Antibody variants against the Tat pathway signal sequence protein

The binder covers a face of the Tat (twin-arginine translocation) pathway signal sequence protein made of several strands and a loop near the C-terminus. Acidic, basic and hydrophobic side chains lie close together on this surface. All structures and binding effects described here come from computation, and none has been measured in a laboratory.

Target sequence: MPSTRRRFLVQTSSLGGLALLAGCAGLNADTPTIATLEIALENATEDAHIFHIAVETADGLGQWDSREVPPETREVVEREPDAEYDSVVIHGVVDEQTTRGEILDMDGTDRTEICPRIIFQYNTGSDPTILQSSDIRC

Starting antibody Fv: VH: QVQLQESGPGLVKPSETLSLTCAVSGHSISSGGLWGWIRQPPGRGLEWIGSIRYTGTTYTNPSLKSRATISVDTSKNQFSLKLNSVTAADTAVYYCARLRRLAWDEDYWGQGTLVTVSS VL: DIQLTQSPSFLSASVGDRVTIICRASQGISWYLAWYQQKPGKAPKLLIYADFILQSGVPSRFSGSGSGTEFTLTISSLQPEDFATYYCQQHDSNLFTFGQGTKVEIK

Here is the predicted structure of the unmutated complex.
Amino acid sequence: MPSTRRRFLVQTSSLGGLALLAGCAGLNADTPTIATLEIALENATEDAHIFHIAVETADGLGQWDSREVPPETREVVEREPDAEYDSVVIHGVVDEQTTRGEILDMDGTDRTEICPRIIFQYNTGSDPTILQSSDIRC
Amino acid sequence: QVQLQESGPGLVKPSETLSLTCAVSGHSISSGGLWGWIRQPPGRGLEWIGSIRYTGTTYTNPSLKSRATISVDTSKNQFSLKLNSVTAADTAVYYCARLRRLAWDEDYWGQGTLVTVSS
Amino acid sequence: DIQLTQSPSFLSASVGDRVTIICRASQGISWYLAWYQQKPGKAPKLLIYADFILQSGVPSRFSGSGSGTEFTLTISSLQPEDFATYYCQQHDSNLFTFGQGTKVEIK
Repeated sequence: MPSTRRRFLVQTSSLGGLALLAGCAGLNADTPTIATLEIALENATEDAHIFHIAVETADGLGQWDSREVPPETREVVEREPDAEYDSVVIHGVVDEQTTRGEILDMDGTDRTEICPRIIFQYNTGSDPTILQSSDIRC
Repeated sequence: QVQLQESGPGLVKPSETLSLTCAVSGHSISSGGLWGWIRQPPGRGLEWIGSIRYTGTTYTNPSLKSRATISVDTSKNQFSLKLNSVTAADTAVYYCARLRRLAWDEDYWGQGTLVTVSS
Repeated sequence: DIQLTQSPSFLSASVGDRVTIICRASQGISWYLAWYQQKPGKAPKLLIYADFILQSGVPSRFSGSGSGTEFTLTISSLQPEDFATYYCQQHDSNLFTFGQGTKVEIK
């Protein structure tokens, strides 16, 4: 988008009819922050399990939250980490097994905020996993 | 390899009881999950009838609750449907299934059996 | 009692088209929506569960999105084997409901 020279800086918001983006020659996009982080804890086993989650940001690892999840159910928790998405790591522990997931900006648009939805899944005989929805809209 | 197979009469008279049995092989009903009956009238959509856990706990479509009874026999690895007081509107392909609710469960379906309600 | 309404009920499309099917629920069902594919004379086949997660072996051209009361199944580039009827299904509280179906056929 930006040319090597800043003679035309194209911005999409106020320039009618210009095919060029005012952002020519420069990047001015802020990294989106997470407004809400929805975490589904899925216990696909036949036994109750305690799921432990903690959210890491640039300020360090947050407090662990623990939820007993009955067999064959999902429970949903919500967090507001107040952090840029690319500094956030979700840490999970269930049945003494660990997993982690980074938060992705799936559509790469000019959003200031995103609302990721993730699922922390566990079933007997498989490693726990964290998956993210491509739908990050608030 | 898991297989679900429906069996029962293909023709039922109006006002009588439709009875079907699902035989499960390659997987134990006692391992858990929801074991269900789904029907589909010819050319129409899917309708869940009800489900049962190996413990005998049932969940039934409210529109059919007065007529439908689902039972399980874990020693035979089978579960069954009885639908009372049938009419022509109950003509459908009947499926048994283990329905996926969660990420890692297998979704298993029988091939379906047509039950015609006709005098 | 949760009701699901699909739109459209019927669509005609060509191979290579992007196809979008919408499922609307009478109340919020986030995390409990699935999509099934059914071909004539066959049992339904699970495509997507928990709103957006692909079942193992399902091609990546299928995707699910949405939350709350509105959900979307997208086929990014329709293939000949994708001409079928598609159902959304919810399973909140162990009570199952299917949408009325969307038939996708060749234009």

Binder residues carry H: for the heavy chain or L: for the light chain, and target residues have no prefix. Numbering runs sequentially along each chain. Each mutant is built on and compared with the incumbent, the best design so far.

At the start, CDR-H3 lies across Glu42, Ala44 and the stretch from Glu72 to Arg74, while H:Arg53 forms a salt bridge with Glu72. L:Trp31 rests on Ala40, Val76 and Arg117 through Ile119, and CDR-L2 reaches toward Ser133.

Mutant 1. With L:Tyr32Glu in CDR-L1, predicted affinity rises sharply. The tyrosine only grazes Arg74, whereas glutamate forms a salt bridge with it. The pose shifts, bringing H:Ala103 against Ile119 and breaking the salt bridge from L:Asp51 to Arg117. Pairing with a largely unused positive charge is the likely benefit, and this mutant becomes the incumbent.

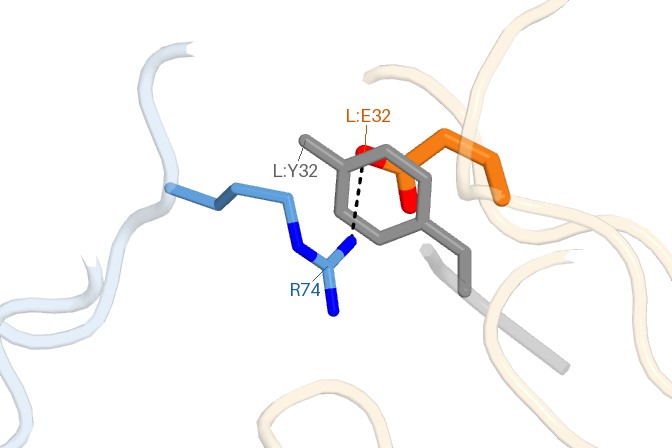
L:Tyr32Glu beside Arg74, with the old side chain in gray, the new one in orange and target residues in blue. Only one of the repeated predictions is pictured each time, with dashes for its possible hydrogen bonds; some don't hold up in repeat predictions, and the text doesn't count them.

Mutant 2. Together, H:Leu102Met in CDR-H3 and L:Ile53Phe in CDR-L2 are predicted to improve binding. Methionine keeps the leucine's contacts with Glu42, Ala44, Glu72 and Thr73 but lets go of Arg74. The isoleucine hardly reaches Ile119, while phenylalanine spreads over Arg117 through Ile119 and Leu131 through Ser133. Covering this partly hydrophobic patch plausibly helps, though the swaps are not separated and the pose moves again. Both are carried forward.

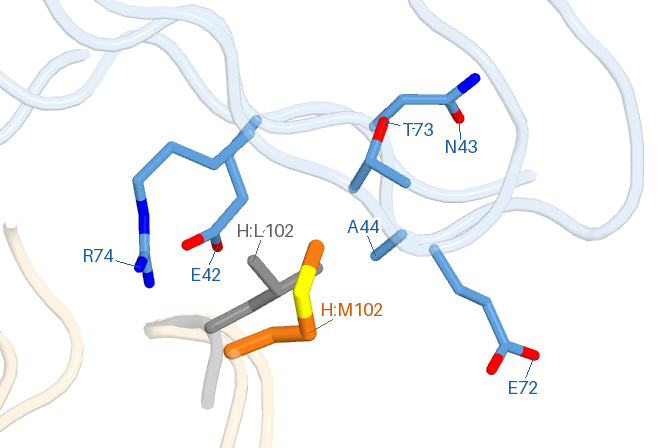
H:Leu102Met among Glu42, Ala44, Glu72, Thr73 and Arg74.

Mutant 3. The pair H:Tyr54Met in CDR-H2 and L:Leu54Phe in CDR-L2 is expected to be a much weaker binder. In the incumbent, the tyrosine hydrogen-bonds to Glu46 and the leucine just brushes Ser134. Methionine has no hydroxyl for that bond, but the mutant cannot be placed reliably on the target, so the cause stays uncertain. The incumbent stands.

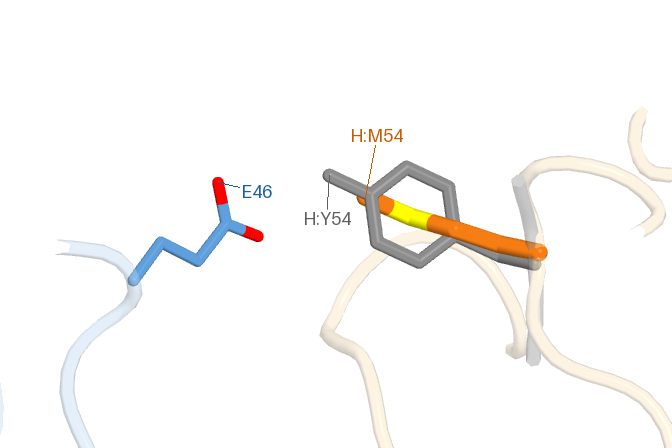
H:Tyr54Met near Glu46, with the mutant laid onto the earlier design's pose.

Mutant 4. Combining H:Gly32Arg in CDR-H1 with H:Trp104Asn in CDR-H3 leaves predicted affinity about unchanged. Where glycine makes no lasting contact, arginine lies along Ala44 through Glu46 and Glu72, and hydrogen-bonds to Asn123 and the Ala44 backbone. Asparagine hydrogen-bonds to Gln121 but gives up the tryptophan's packing against Ala44, Asn123 and Ser126. Gain and loss may cancel, and the pair is not adopted here.

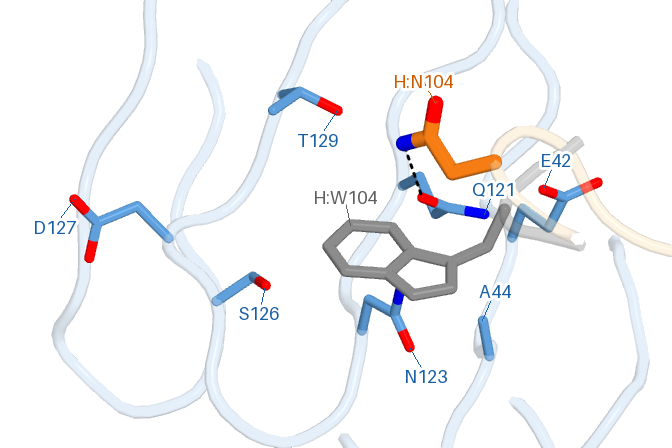
H:Trp104Asn with Glu42, Ala44, Gln121, Asn123 and Ser126.

Mutant 5. H:Gly32Arg and H:Trp104Asn return alongside L:Glu32Phe and L:Phe52Ser, and the predicted effect is positive. The heavy-chain swaps behave much as before, in a shifted pose. L:Phe32 trades the salt bridge for packing against Ala40, Arg74 and Ile119. In CDR-L2, L:Ser52 replaces a ring leaning on Arg117 with hydrogen bonds to Ser133, Ser134 and the Asp135 backbone, a natural fit for a polar loop. Since the heavy-chain pair alone is neutral, the light-chain pair probably supplies the gain, in unknown shares. All four swaps enter the incumbent.

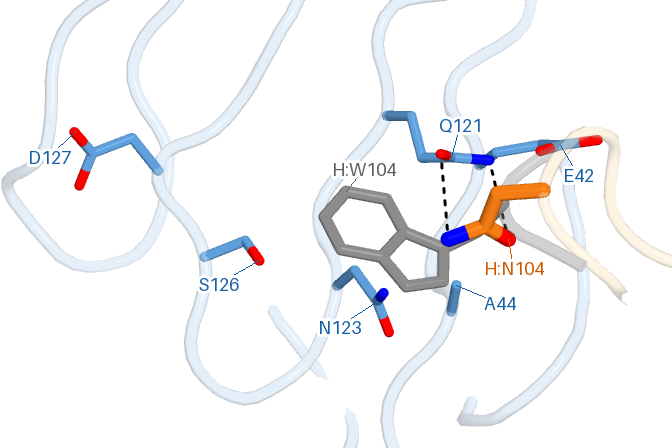
H:Trp104Asn in this mutant, shown with Glu42, Ala44, Gln121 and Asn123.

Mutant 6. Predicted affinity falls with L:Phe32Tyr plus L:Asp92Asn in CDR-L3. Tyrosine hydrogen-bonds to Glu42 and Arg74 but loses the phenylalanine's contact with Ala40 and Ile119. Asparagine adds a hydrogen bond to Arg74, which the aspartate scarcely meets, yet removes a negative charge near it. The new bonds may not repay the lost packing or charge, and neither swap is kept.

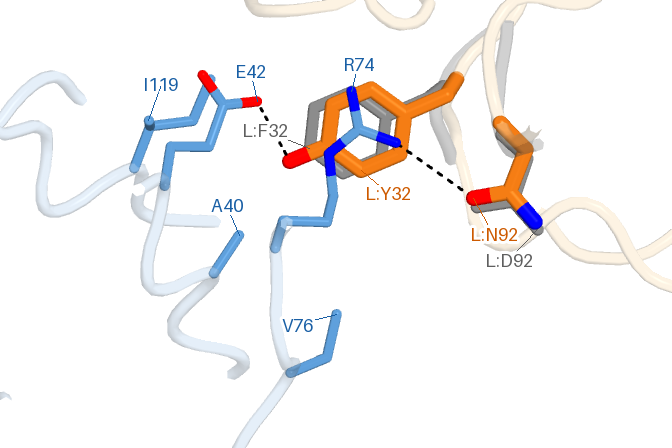
L:Phe32Tyr and L:Asp92Asn with Ala40, Glu42, Arg74 and Ile119.

Mutant 7. The combination of H:Tyr54His, H:Met102Leu, L:Phe32Tyr and L:Phe53Ile is far inferior by the score. Histidine keeps the Glu46 hydrogen bond without the tyrosine's packing, and leucine matches the methionine's contacts. L:Tyr32 again bonds to Glu42 and leaves Ile119, while L:Ile53 withdraws from Leu131 through Ser133 and only skims Ile119. Uncovering that hydrophobic patch is a plausible cause, though no single swap is isolated. The incumbent remains.

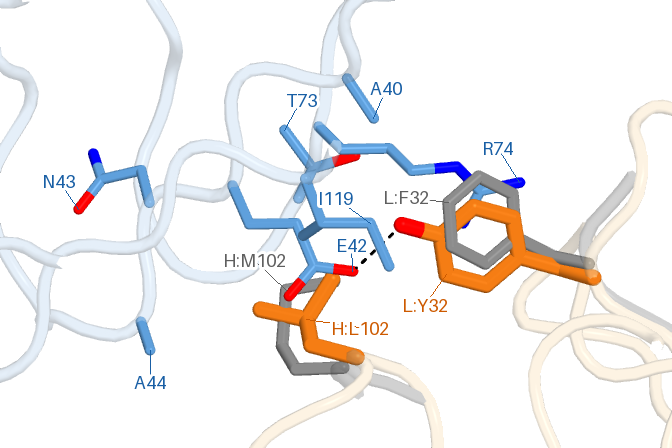
H:Met102Leu and L:Phe32Tyr with Ala40, Glu42, Ala44, Thr73, Arg74 and Ile119.

Mutant 8. On its own, L:Asp51Phe in CDR-L2 is predicted to impair binding. The aspartate forms a salt bridge with Arg117, despite sitting close to the like charge of Asp135. Phenylalanine lies against both residues and Ser133, but the bridge disappears, as does a backbone hydrogen bond from L:Gly66 to Arg117. The charge pair seems worth more than the added packing, so aspartate stays.

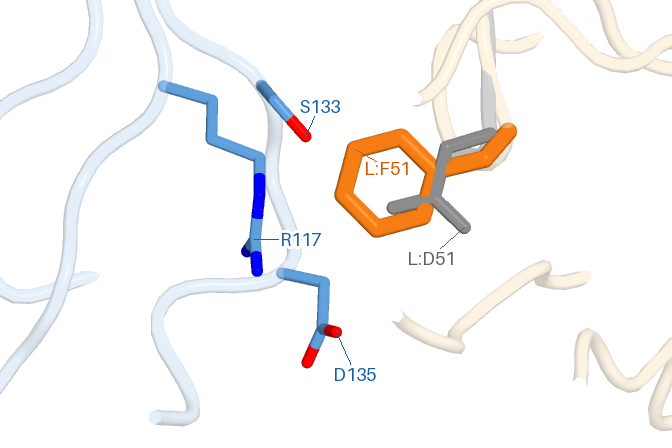
L:Asp51Phe beside Arg117, Ser133 and Asp135.

Mutant 9. For H:Met102Asn with L:Ser52Leu, the predicted effect is strongly negative. Asparagine is shorter and more polar than the methionine lying over Ala44 and Thr73, and leucine lacks the serine's hydroxyl for bonding to the Ser133 to Asp135 loop. Either could matter, but no dependable pose emerges to show which. Both are dropped.

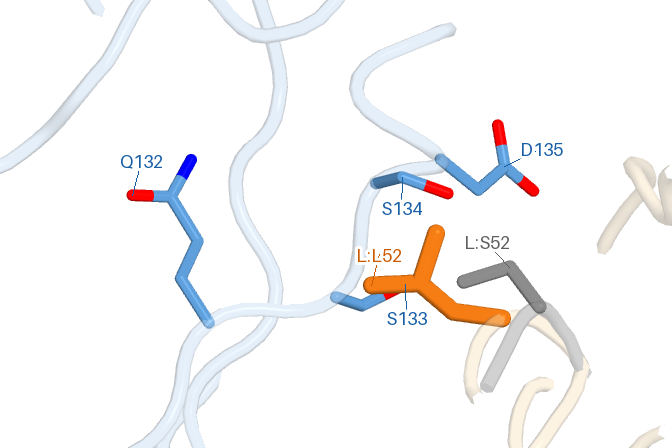
L:Ser52Leu near Ser133, Ser134 and Asp135, with the mutant laid onto the earlier design's pose.

Mutant 10. L:Phe53Glu alone makes predicted affinity fall steeply. Glutamate hydrogen-bonds to Ser133 but abandons the ring's contacts with Ile119, Leu131 and Gln132, and neighbouring L:Ser52 loses its bond to the Ser134 backbone. This single swap shows that the position matters, probably because a carboxylate is a poor cover for hydrophobic side chains. Phenylalanine is retained.

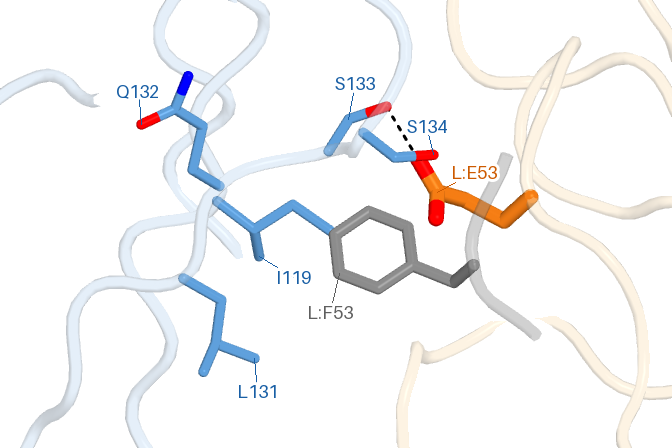
L:Phe53Glu with Ile119, Leu131, Gln132 and Ser133.

Mutant 11. With L:Phe32Ile and L:Phe53Tyr, the design is expected to be a far weaker binder. Isoleucine loses Ala40 and Ile119 and makes only glancing contact with Arg74. Tyrosine preserves the packing at position 53 and adds hydrogen bonds to the backbones of Arg117 and Ser133. The contacts point toward the lost ring at L:32, although a cost for burying the new hydroxyl cannot be excluded. The incumbent holds.

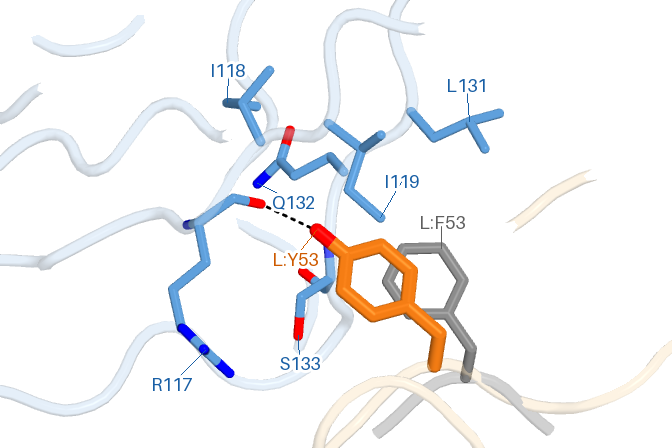
L:Phe53Tyr against Arg117, Ile119, Leu131, Gln132 and Ser133.

Mutant 12. H:Gly33Lys in CDR-H1 is inferior by the score. Glycine sits at the edge of Glu72, but lysine finds no stable partner despite its complementary charge. Elsewhere, H:Tyr54 loses its packing against Glu46 and L:Trp31 leaves Ile118. The local contacts do not explain the result, though the loop may need glycine's small size or flexibility. The swap is discarded.

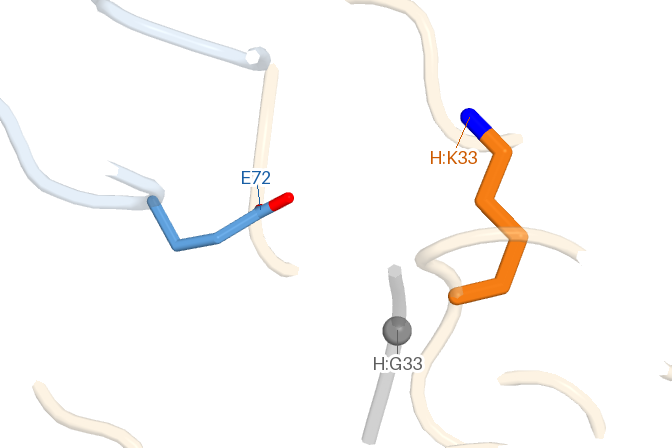
H:Gly33Lys near Glu72.

Mutant 13. H:Gly33Leu, H:Arg53Lys, L:Ser30Val and L:Ser52Phe together are predicted to impair binding severely. Leucine makes no steady contact, and lysine keeps the Glu72 salt bridge without the arginine's packing. Valine rests on Val76, which the serine hardly meets. L:Phe52 leans on Arg117 and keeps a backbone bond to Ser133, but the serine's other bonds to the loop vanish. H:Tyr54 also loses Glu46. The blame cannot be divided, and none of these swaps is carried forward.

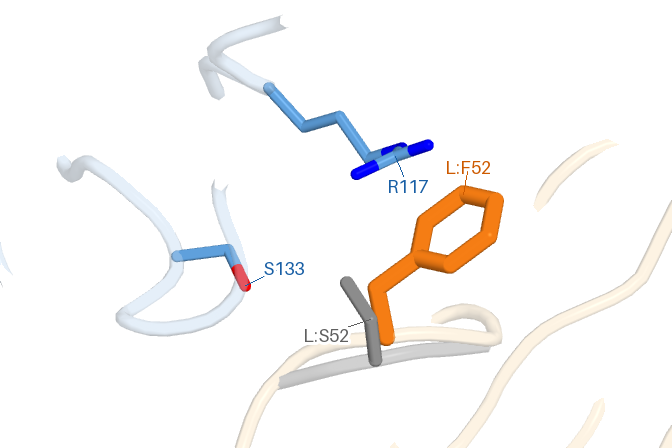
L:Ser52Phe with Arg117 and Ser133, showing the old binder laid onto the new pose.

Mutant 14. H:Arg32Leu with H:Met102Leu has essentially no predicted effect. H:Leu32 still touches Thr45, Glu46 and Glu72 but loses the arginine's hold on Ala44. H:Leu102 covers the same residues as methionine, plus Arg74. Unless the swaps offset each other, both sites tolerate leucine, which hints that L:Phe53 drives the gain in mutant 2. The incumbent is unchanged.

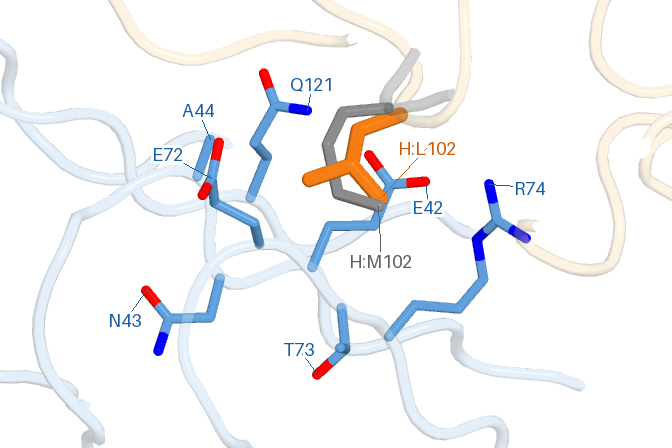
H:Met102Leu among Glu42, Ala44, Glu72, Thr73 and Arg74.

Mutant 15. L:Phe32Trp is about level with the incumbent by the score. Tryptophan covers Ala40, Arg74 and Ile119 just as phenylalanine does, with minor contact changes elsewhere. The site appears to accept a larger ring without rewarding it, so phenylalanine stays.

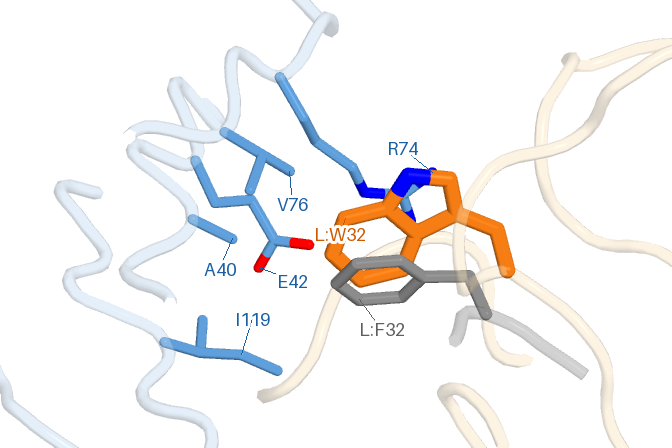
L:Phe32Trp against Ala40, Arg74 and Ile119.

The best design overall is mutant 5, which has a confidently modelled interface and is expected to be a much stronger binder than the start. It differs from the start by H:Gly32Arg, H:Leu102Met, H:Trp104Asn, L:Tyr32Phe, L:Phe52Ser and L:Ile53Phe.

Final sequence: VH: QVQLQESGPGLVKPSETLSLTCAVSGHSISSRGLWGWIRQPPGRGLEWIGSIRYTGTTYTNPSLKSRATISVDTSKNQFSLKLNSVTAADTAVYYCARLRRMANDEDYWGQGTLVTVSS VL: DIQLTQSPSFLSASVGDRVTIICRASQGISWFLAWYQQKPGKAPKLLIYADSFLQSGVPSRFSGSGSGTEFTLTISSLQPEDFATYYCQQHDSNLFTFGQGTKVEIK

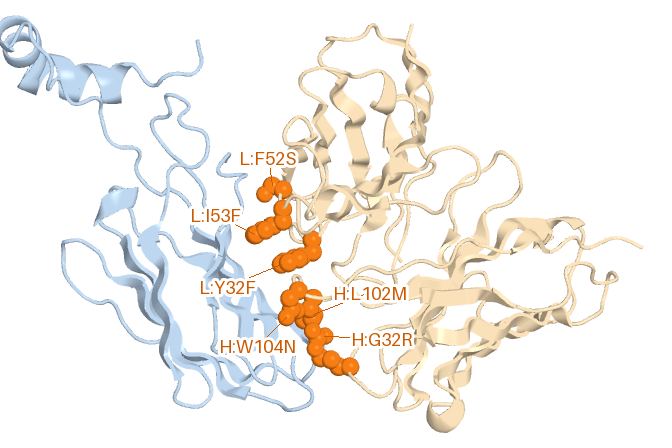
The whole final complex, with the target in pale blue, the binder in pale orange and the side chains that differ from the start as orange spheres.

The predictions favor a binder that covers the hydrophobic patch around Ile119 with aromatic rings: L:Trp31, phenylalanine or tryptophan at L:32, and phenylalanine at L:53. Glutamate at L:32 offers another way to engage Arg74 and outperforms tyrosine in the starting design. Around this core, they favor aspartate at L:51 for Arg117 and a small hydrogen-bonding serine at L:52 for the Ser133 to Asp135 loop, although serine is only tested alongside other swaps.

On the heavy chain, the favored designs place methionine or leucine at H:102 over Ala44 and Thr73, and keep H:Arg53 against Glu72 and H:Tyr54 against Glu46. Positions H:32 and H:104 appear more permissive. The predictions argue against a negative charge at L:53, a ring in place of L:Asp51 and a long side chain in place of H:Gly33. More tentatively, they disfavor tyrosine or isoleucine at L:32, bulk at L:52, and new hydrogen bonds that come at the cost of packing against Ile119.